Fitting a minibinder to the ribonuclease VapC22

A tryptophan sits on a helix of the bacterial ribonuclease VapC22, in a site it shares with leucines, prolines and a scattering of charged side chains. Here a 66-residue minibinder is altered against that site, with a script choosing the substitutions and each step building on the best design so far, the incumbent. All structures and binding outcomes come from computational prediction, and none has been measured.

The target sequence: MKFVLDTHTWFWSLADWHALPPRARTVLSNPRHAPFGLAAISLWELAKLVEKGRITLTIPVSEWIRRAQDPDLITILPLTGQVAIDSTTLPDGFHSDPADELIIATARLHNATLITADKRIQRYGSVKTLWA

The starting binder: MIYEIKFGDFDFEFDADEDNKEEVKAYFKSAKKRIKLYASLNNISEEEAFDAVQDNIDDVIEALDQ

Structure prediction before any mutation:
């Protein structure tokens, strides 16, 4: 597995394609990179963003999440004990909300490039990132 | 060589050489699946979803050669 999506990248790829910059769109369109990794915590994070009104869906969130898990496109990467431990010991004291920390730890465990718009994560340096 | 891709009411053609024709075909097969999923998730027609996710084919071919 070469790439892991963060929650917003996953959402935009399925709901707002042109919110992605051209390089991210090109990578996501390339079938030789599929399936893309998605940390299990991103399913929860999307549901929370909808609950908080930060994302609005045209169908119920449970149905959206169910349909969005196409195994040809996405592989769900489990929240293992190792991921949980690693998320609390990220190098150089990267501290953010728990979802970001778990996503970074997941990408690191799989030695994958994290596709993320988040500039703090891009500058963090101890996880490979791709955006623009 | 000219290849034709048909998706619902959409037809389009592209010119691909021997070095990348199978990658271009695979891209469009994957694109059809993405379009159907996008339409389903956003409760829009496949025609609307196609317009929403359409990329410039030349840029895609160039990037596939990277």

The tryptophan is the target's Trp17, and the binder's Arg34, Tyr38 and Val53 rest against it. The binder's first helix makes most of the contacts, running from the target's Pro31 and Arg32, past Asp72 and Leu14, to Trp64 and Arg67.

The first step evaluates D11E/S30Y, and this binder is predicted to bind more strongly than the start. The binder's Ser30 reaches only the target's Pro31, whereas Tyr30 spreads over Ser29, Asn30, Pro31, Ala34 and Leu73. A broad ring suits this partly nonpolar surface and is the likelier cause, since binder position 11 makes no lasting contact. Both substitutions carry forward.

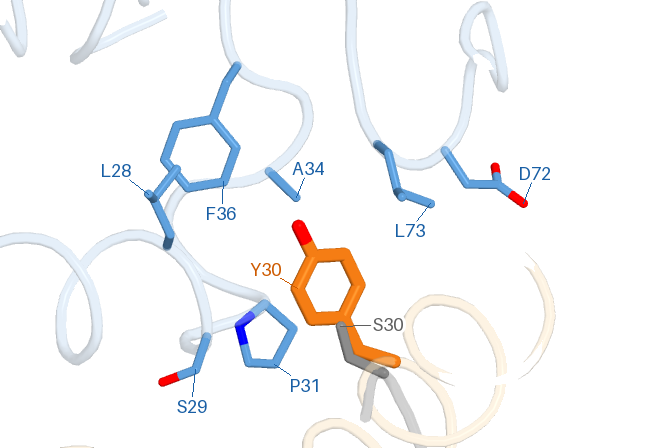
S30Y near the target's Ser29, Pro31, Ala34 and Leu73, with the old side chain gray, the new one orange and target residues blue. Here and below, any dashes link polar atoms that lie close in one sampled model; the text goes by what most predictions agree on, which may be fewer bonds.

As for K33R/Y38H/L41P/A52G, the binder ends up with far worse predicted binding. No reliable complex emerges, so only the old contacts can guide us. The binder's Tyr38 hydrogen-bonds to the target backbone from Ala15 to Trp17, and its Leu41 nestles among Leu14, Trp64, Arg67 and Ala68. Histidine has a shorter reach and proline disrupts helices, so either could contribute.

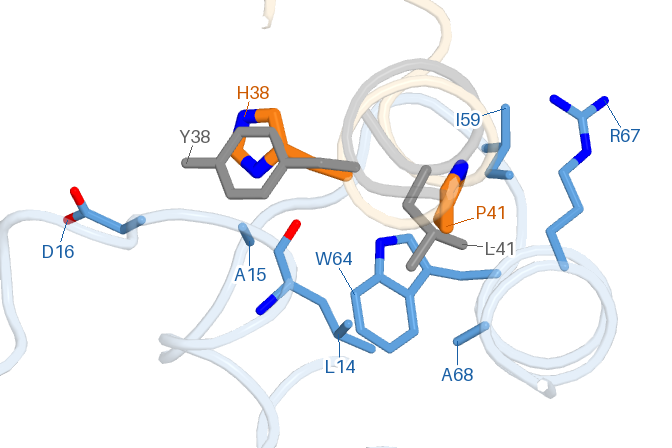
L41P and Y38H with the target's Leu14, Ala15, Asp16, Trp64 and Arg67.

The computed call for R34Y/Q54L/A63L/L64M is a loss. The binder's Tyr34 keeps arginine's contact with the target's Trp17, trades Ser29 for Leu14 and hydrogen-bonds to the Ser13 backbone. Binder Met64 gains a backbone bond to the target's Arg32, while position 63 loses one to Asn30. This mixed exchange does not clearly explain the decline.

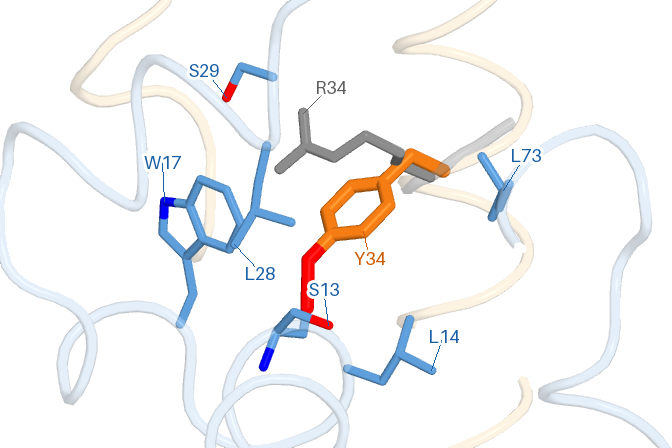
R34Y among the target's Ser13, Leu14, Trp17 and Ser29.

Following A26P/L41A/D55S/L64Q, the target is expected to be bound far worse than by the incumbent. Of the binder's Leu41 contacts, alanine retains only the target's Trp64, probably leaving a hydrophobic niche underfilled. Binder Ser55 drops aspartate's hydrogen bond to the target's Trp17, and the new proline may strain the first helix.

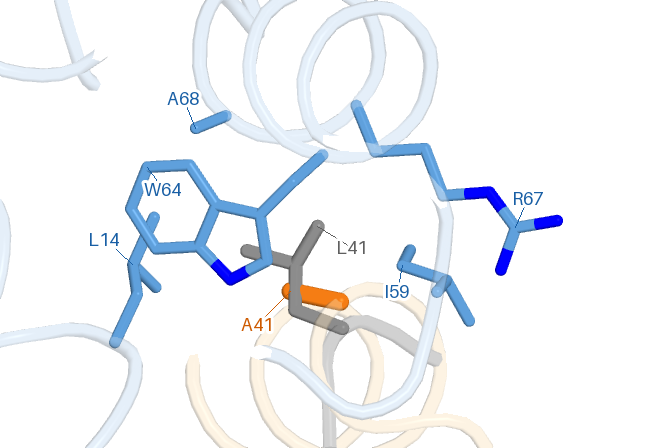
L41A facing the target's Leu14, Trp64, Arg67 and Ala68.

The modelled effect of Y30G/Y38L/L41I/A63T on affinity is severely detrimental. The binder cannot be placed with any certainty. Glycine removes its ring at position 30, leucine lacks the hydroxyl of Tyr38, and isoleucine reshapes position 41. Several well-connected side chains change together, so the blame cannot be divided.

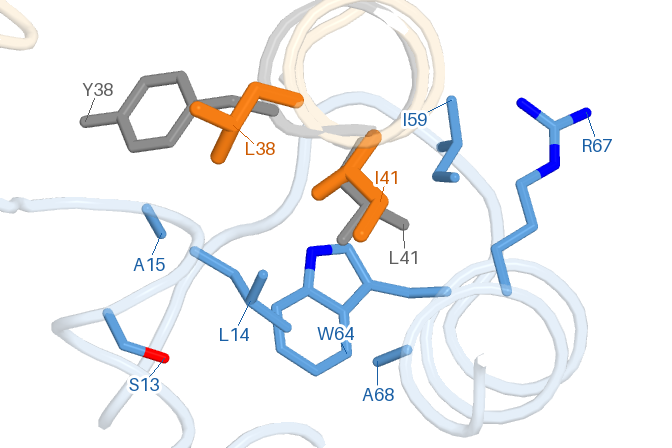
L41I and Y38L with the target's Leu14, Ala15, Trp64 and Ala68.

A26G/Y27K/L37M/N42Q is flagged for a large predicted loss of affinity. The binder's Met37 leaves the target's Leu14 for Ala68, Asp70 and Leu73, and its Gln42 gives up asparagine's hydrogen bond to the Leu14 backbone. That weakened grip around Leu14 may matter, as may a helix-loosening glycine at binder position 26.

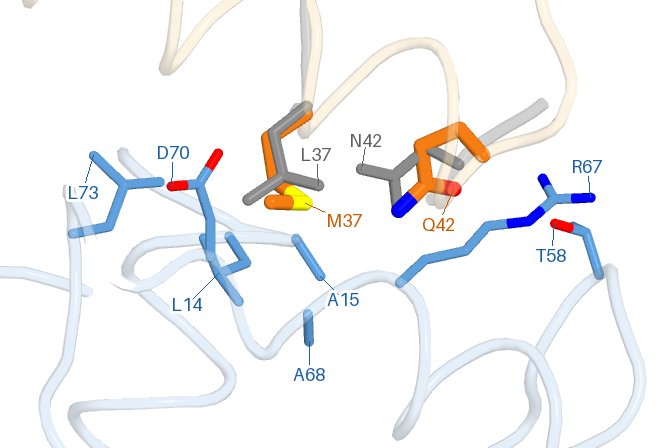
L37M and N42Q near the target's Leu14, Thr58, Asp70 and Leu73.

Evaluated next, F10L/A26L/L37V/Q54I is predicted to bind far more strongly than the incumbent. The binder's Leu26 settles onto the target's Pro31, which alanine only grazes, pairing two nonpolar surfaces. Binder Val37 meets the target's Asp70 and Leu73 in place of Leu14 and Arg67, and its compactness may help neighboring Lys33 lie against Asp70. Binder Val60 also gains the target's Thr26, while positions 10 and 54 make no sustained contact. No substitution earns sole credit, and all four enter the new incumbent.

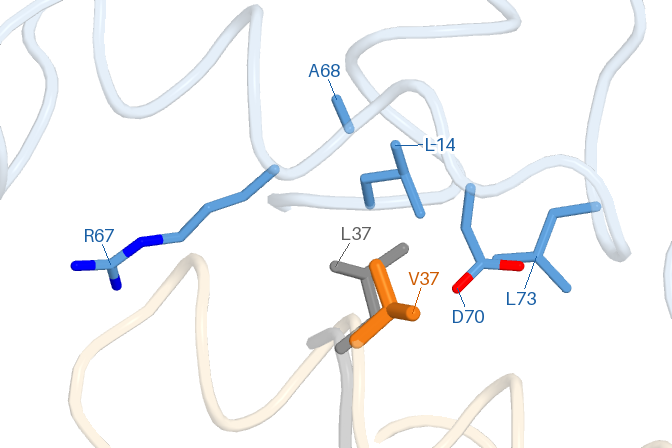
L37V between the target's Leu14, Arg67, Asp70 and Leu73.

With E11D/L26A/V37L/I54Q, the binder ends up binding far worse in the prediction. These reversions loosen the contact with the target's Pro31, return binder position 37 to Leu14 and Arg67, and cost binder Val60 its hold on Thr26 and Ser29. The binder's Leu10 remains, so it appears unable to sustain the earlier gain alone.

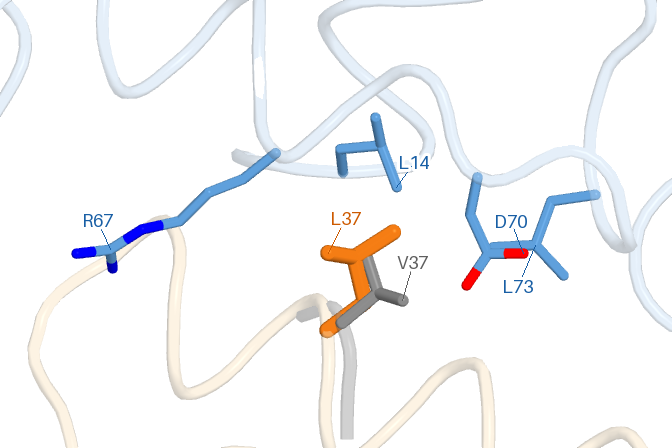
V37L with the target's Leu14, Arg67, Asp70 and Leu73.

The computed call for L26T/V37R/L64D/Q66Y is a large loss. The binder's Arg37 forms a salt bridge with the target's Asp70, but binder Lys33 loses its own, so the charge pair merely changes hands. Binder Asp64 also surrenders leucine's fit along the target's Asn30, Pro31 and Arg32. Tyr66 at the binder's tip finds the target's Phe3 and Leu130, apparently without compensating.

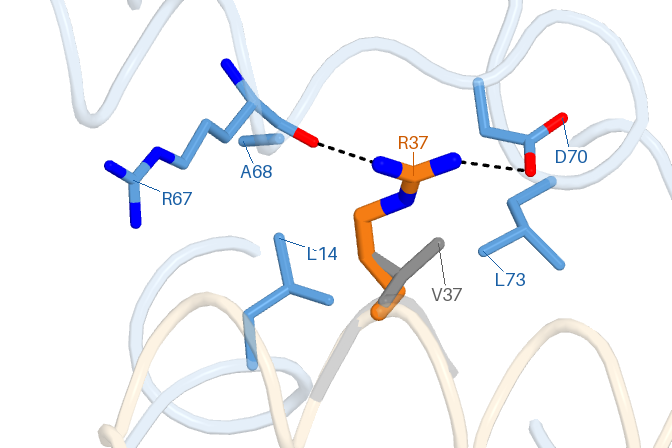
V37R near the target's Arg67, Asp70 and Leu73.

After Y27H/N42M, the target is expected to be held far less well than by the incumbent. The binder's His27 makes closer contact with the target's Asn30 and Pro31 than tyrosine does. Methionine, however, has no amide to replace binder Asn42's bond to the Leu14 backbone, and nearby Tyr38 loses its bond to the target's Trp17. Disturbing that polar network is a plausible cause.

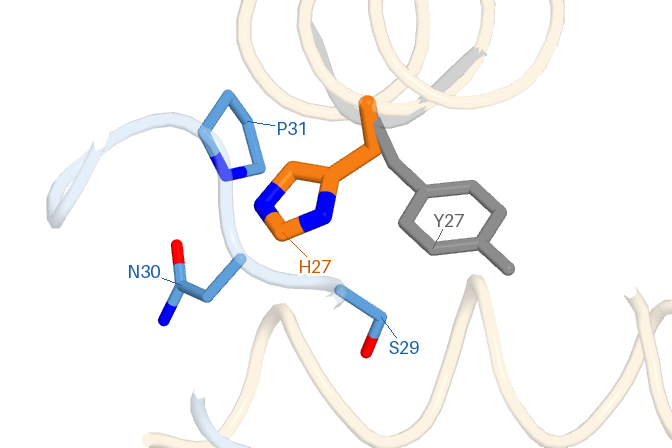
Y27H beside the target's Ser29, Asn30 and Pro31.

For L26K/D55S/D59E/L64K, the modelled effect on affinity is strongly detrimental. The binder's Asp55 pairs its negative charge with the target's Arg25 and hydrogen-bonds to Trp17, and serine does neither. The two lysines also fail to reproduce the leucines' contacts around the target's Pro31, perhaps because positive charge is unwelcome near its Arg32.

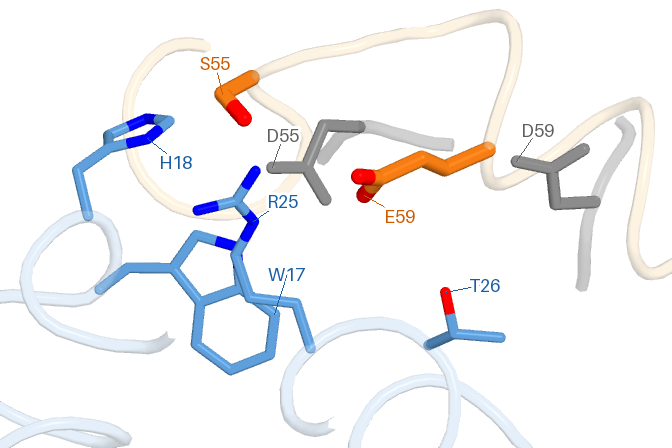
D55S and D59E with the target's Trp17, His18, Arg25 and Thr26.

E62A/L64A draws a flag for lower predicted affinity. The binder's Glu62 has no stable partner on the target to lose, but trimming Leu64 removes its contacts with the target's Asn30, Pro31 and Arg32. Binder Val60 lets go of the target's Thr26, Ser29 and Asn30 too, suggesting that the leucine helps seat the third helix.

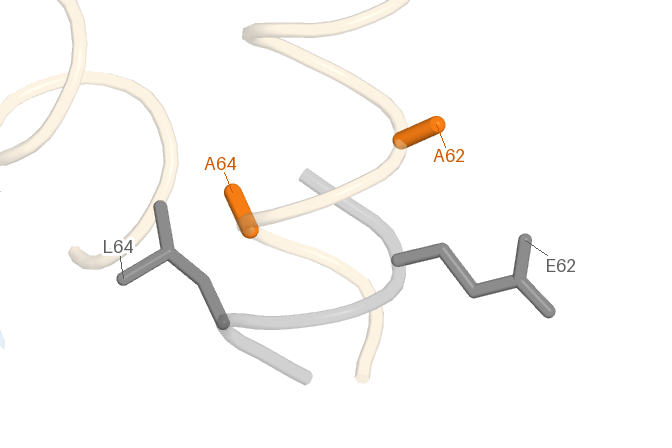
L64A and E62A, with the old binder laid onto the new pose and no target residue near enough to draw.

On evaluation, E13Q/N20D is predicted to bind more weakly than the incumbent. Neither binder position touches the target consistently, before or after, yet the binder's Val60 again loses its contacts. The extra distance from the interface offers no protection here, and the local contacts do not explain why.

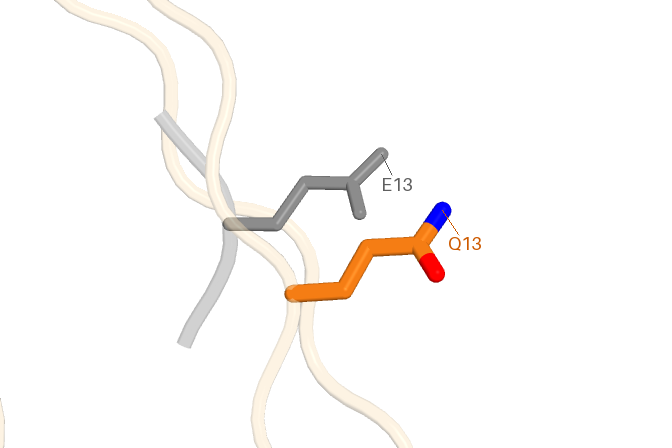
E13Q, with no target residue close enough to be drawn.

As for L26Y/V37E/N43W/D55E, predicted binding ends up far worse. The binder's Glu37 sits near the target's Asp70, where like charges should repel, and binder Lys33 pulls away from Asp70 and Leu73. Binder Glu55 keeps the salt bridge to the target's Arg25 but misses Trp17, so length seems to matter as well as charge. Binder Trp43 adds contact with the target's Ile59 without rescuing the design.

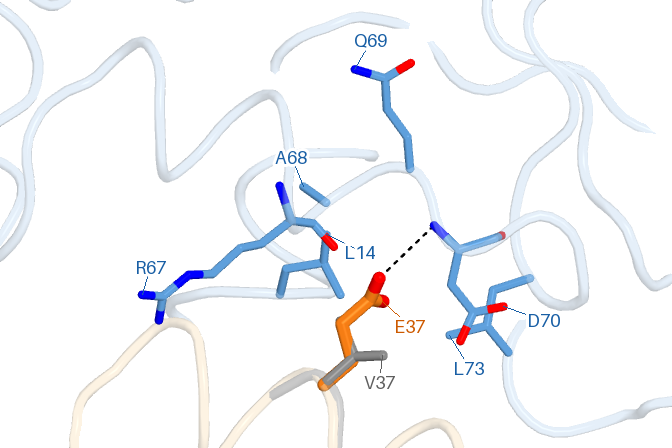
V37E near the target's Leu14, Asp70 and Leu73.

The computed call for E13Q/Y27H is a loss. The binder's His27 leans on the target's Pro31, which tyrosine only brushes, but binder Val60 slips off the target. E13Q/N20D shows the same slippage and a similar decline, so histidine cannot be singled out.

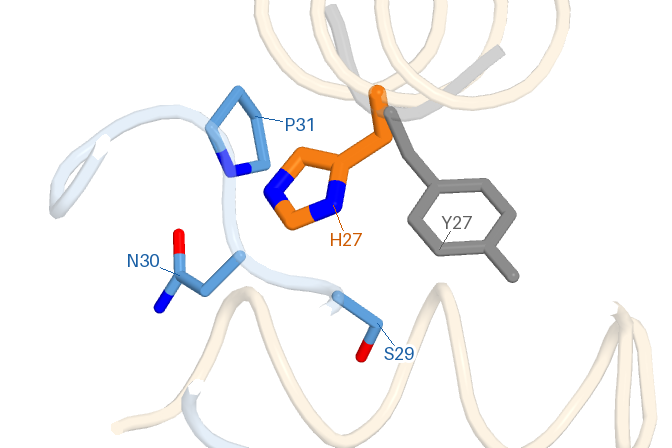
Y27H with the target's Ser29, Asn30 and Pro31.

Following E11D/L26S/N42Q/N43D, the target is expected to be bound far more loosely. The binder's small, polar Ser26 hardly reaches the target's Pro31, giving up leucine's nonpolar contact. Binder Gln42 keeps the Leu14 backbone bond this time and touches the target's Ala15, but binder Tyr38 no longer rests against Trp17.

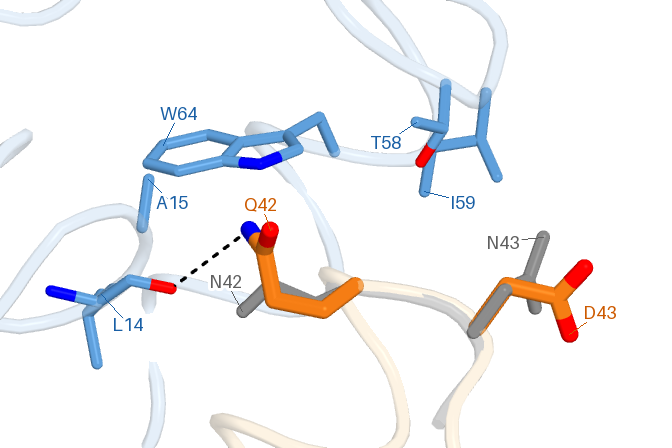
N42Q and N43D near the target's Leu14, Ala15, Thr58 and Ile59.

The modelled effect of Y27M/Y38E/D55Y/L64H is a steep drop in affinity. The binder's Glu38 retains only the target's Leu14, losing the rest of tyrosine's footprint and all its backbone hydrogen bonds. Binder Tyr55 engages neither Trp17 nor Arg25 on the target. Stripping two partners from Trp17 together probably accounts for much of the damage.

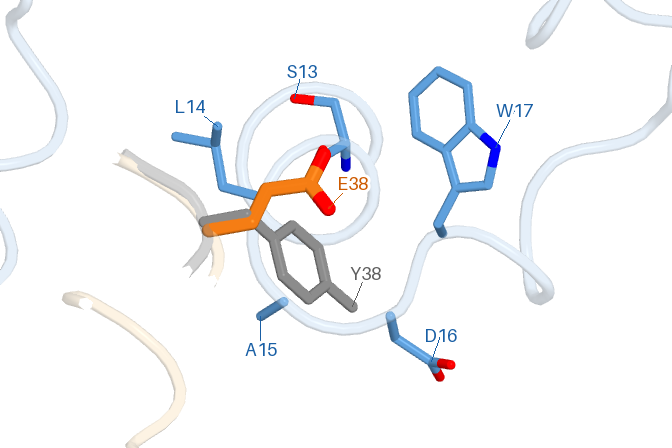
Y38E along the target's Ser13, Leu14, Ala15, Asp16 and Trp17.

L26V/Y27L/V37W/N56Y is flagged for a large fall in predicted affinity. The binder's Trp37 hydrogen-bonds to the target's Asp70 and touches Asp72 and Leu73, while binder Tyr56 finds Trp17. But binder Lys33 loses its Asp70 salt bridge and binder Tyr30 loses Leu73. The bulky ring seems to win its contacts at its neighbors' expense.

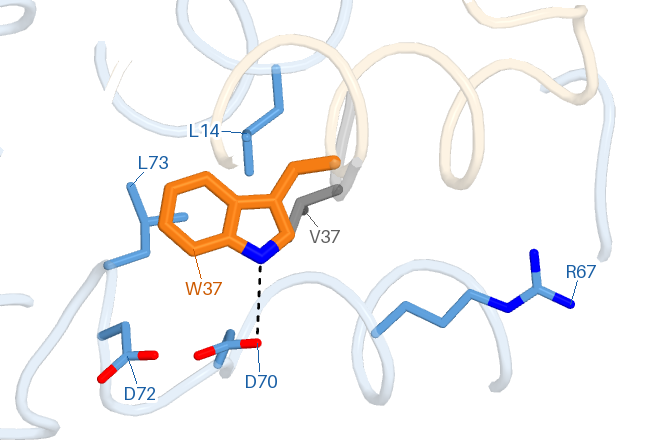
V37W with the target's Asp70, Asp72 and Leu73.

Evaluating N20D/N42Q gives a binder predicted to bind far more weakly than the incumbent. The binder's Gln42 preserves the bond to the target's Leu14, yet binder Tyr38 loses its close fit to Trp17 and binder Ala52 its backbone bond to His18. N20D also appears in a milder loss, which hints, without proving it, that glutamine's extra length unsettles this region.

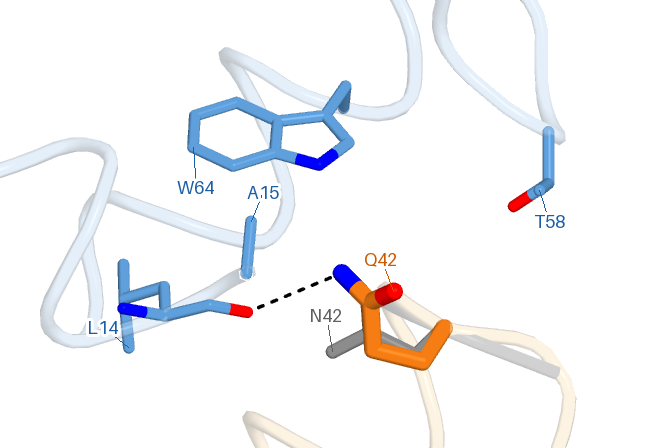
N42Q near the target's Leu14, Ala15, Thr58 and Trp64.

The best design overall carries F10L/D11E/A26L/S30Y/L37V/Q54I. It has a confidently modelled interface and is predicted to bind far better than the start.

Its sequence: MIYEIKFGDLEFEFDADEDNKEEVKLYFKYAKKRIKVYASLNNISEEEAFDAVIDNIDDVIEALDQ

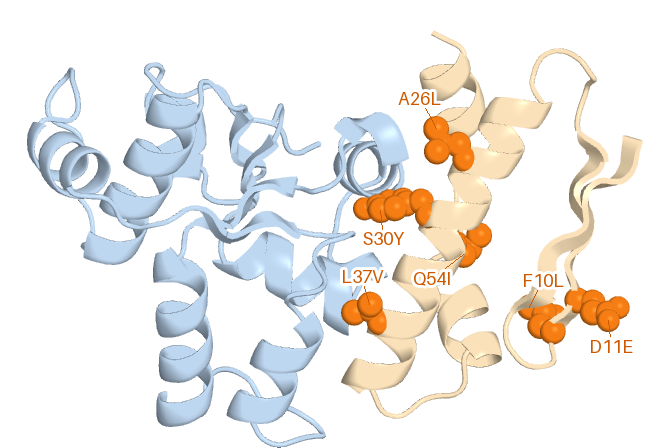
The whole final complex, with the target pale blue, the binder pale orange and side chains that differ from the start shown as orange spheres.

The predictions favor a first helix with leucine at 26 and tyrosine at 30 covering the target's Pro31 region, lysine at 33 pairing with its Asp70 and Asp72, and a compact valine at 37. Further along, they favor the binder's Tyr38 and Asn42 bonding to the target backbone between Leu14 and Trp17, and its Leu41 filling the niche by Trp64. Outside that helix, the binder's Asp55 links the target's Trp17 and Arg25, while its Val60 and Leu64 lie along the stretch from Thr26 to Arg32.

Substitutions always come in groups, so these preferences remain inferences. Still, the predictions argue against bulk or charge at binder position 37, proline or glycine in the first helix, shrinking the contact leucines, and replacing Tyr38, Asn42 or Asp55, even with close relatives. They favor side chains that add contact while leaving their neighbors' contacts intact.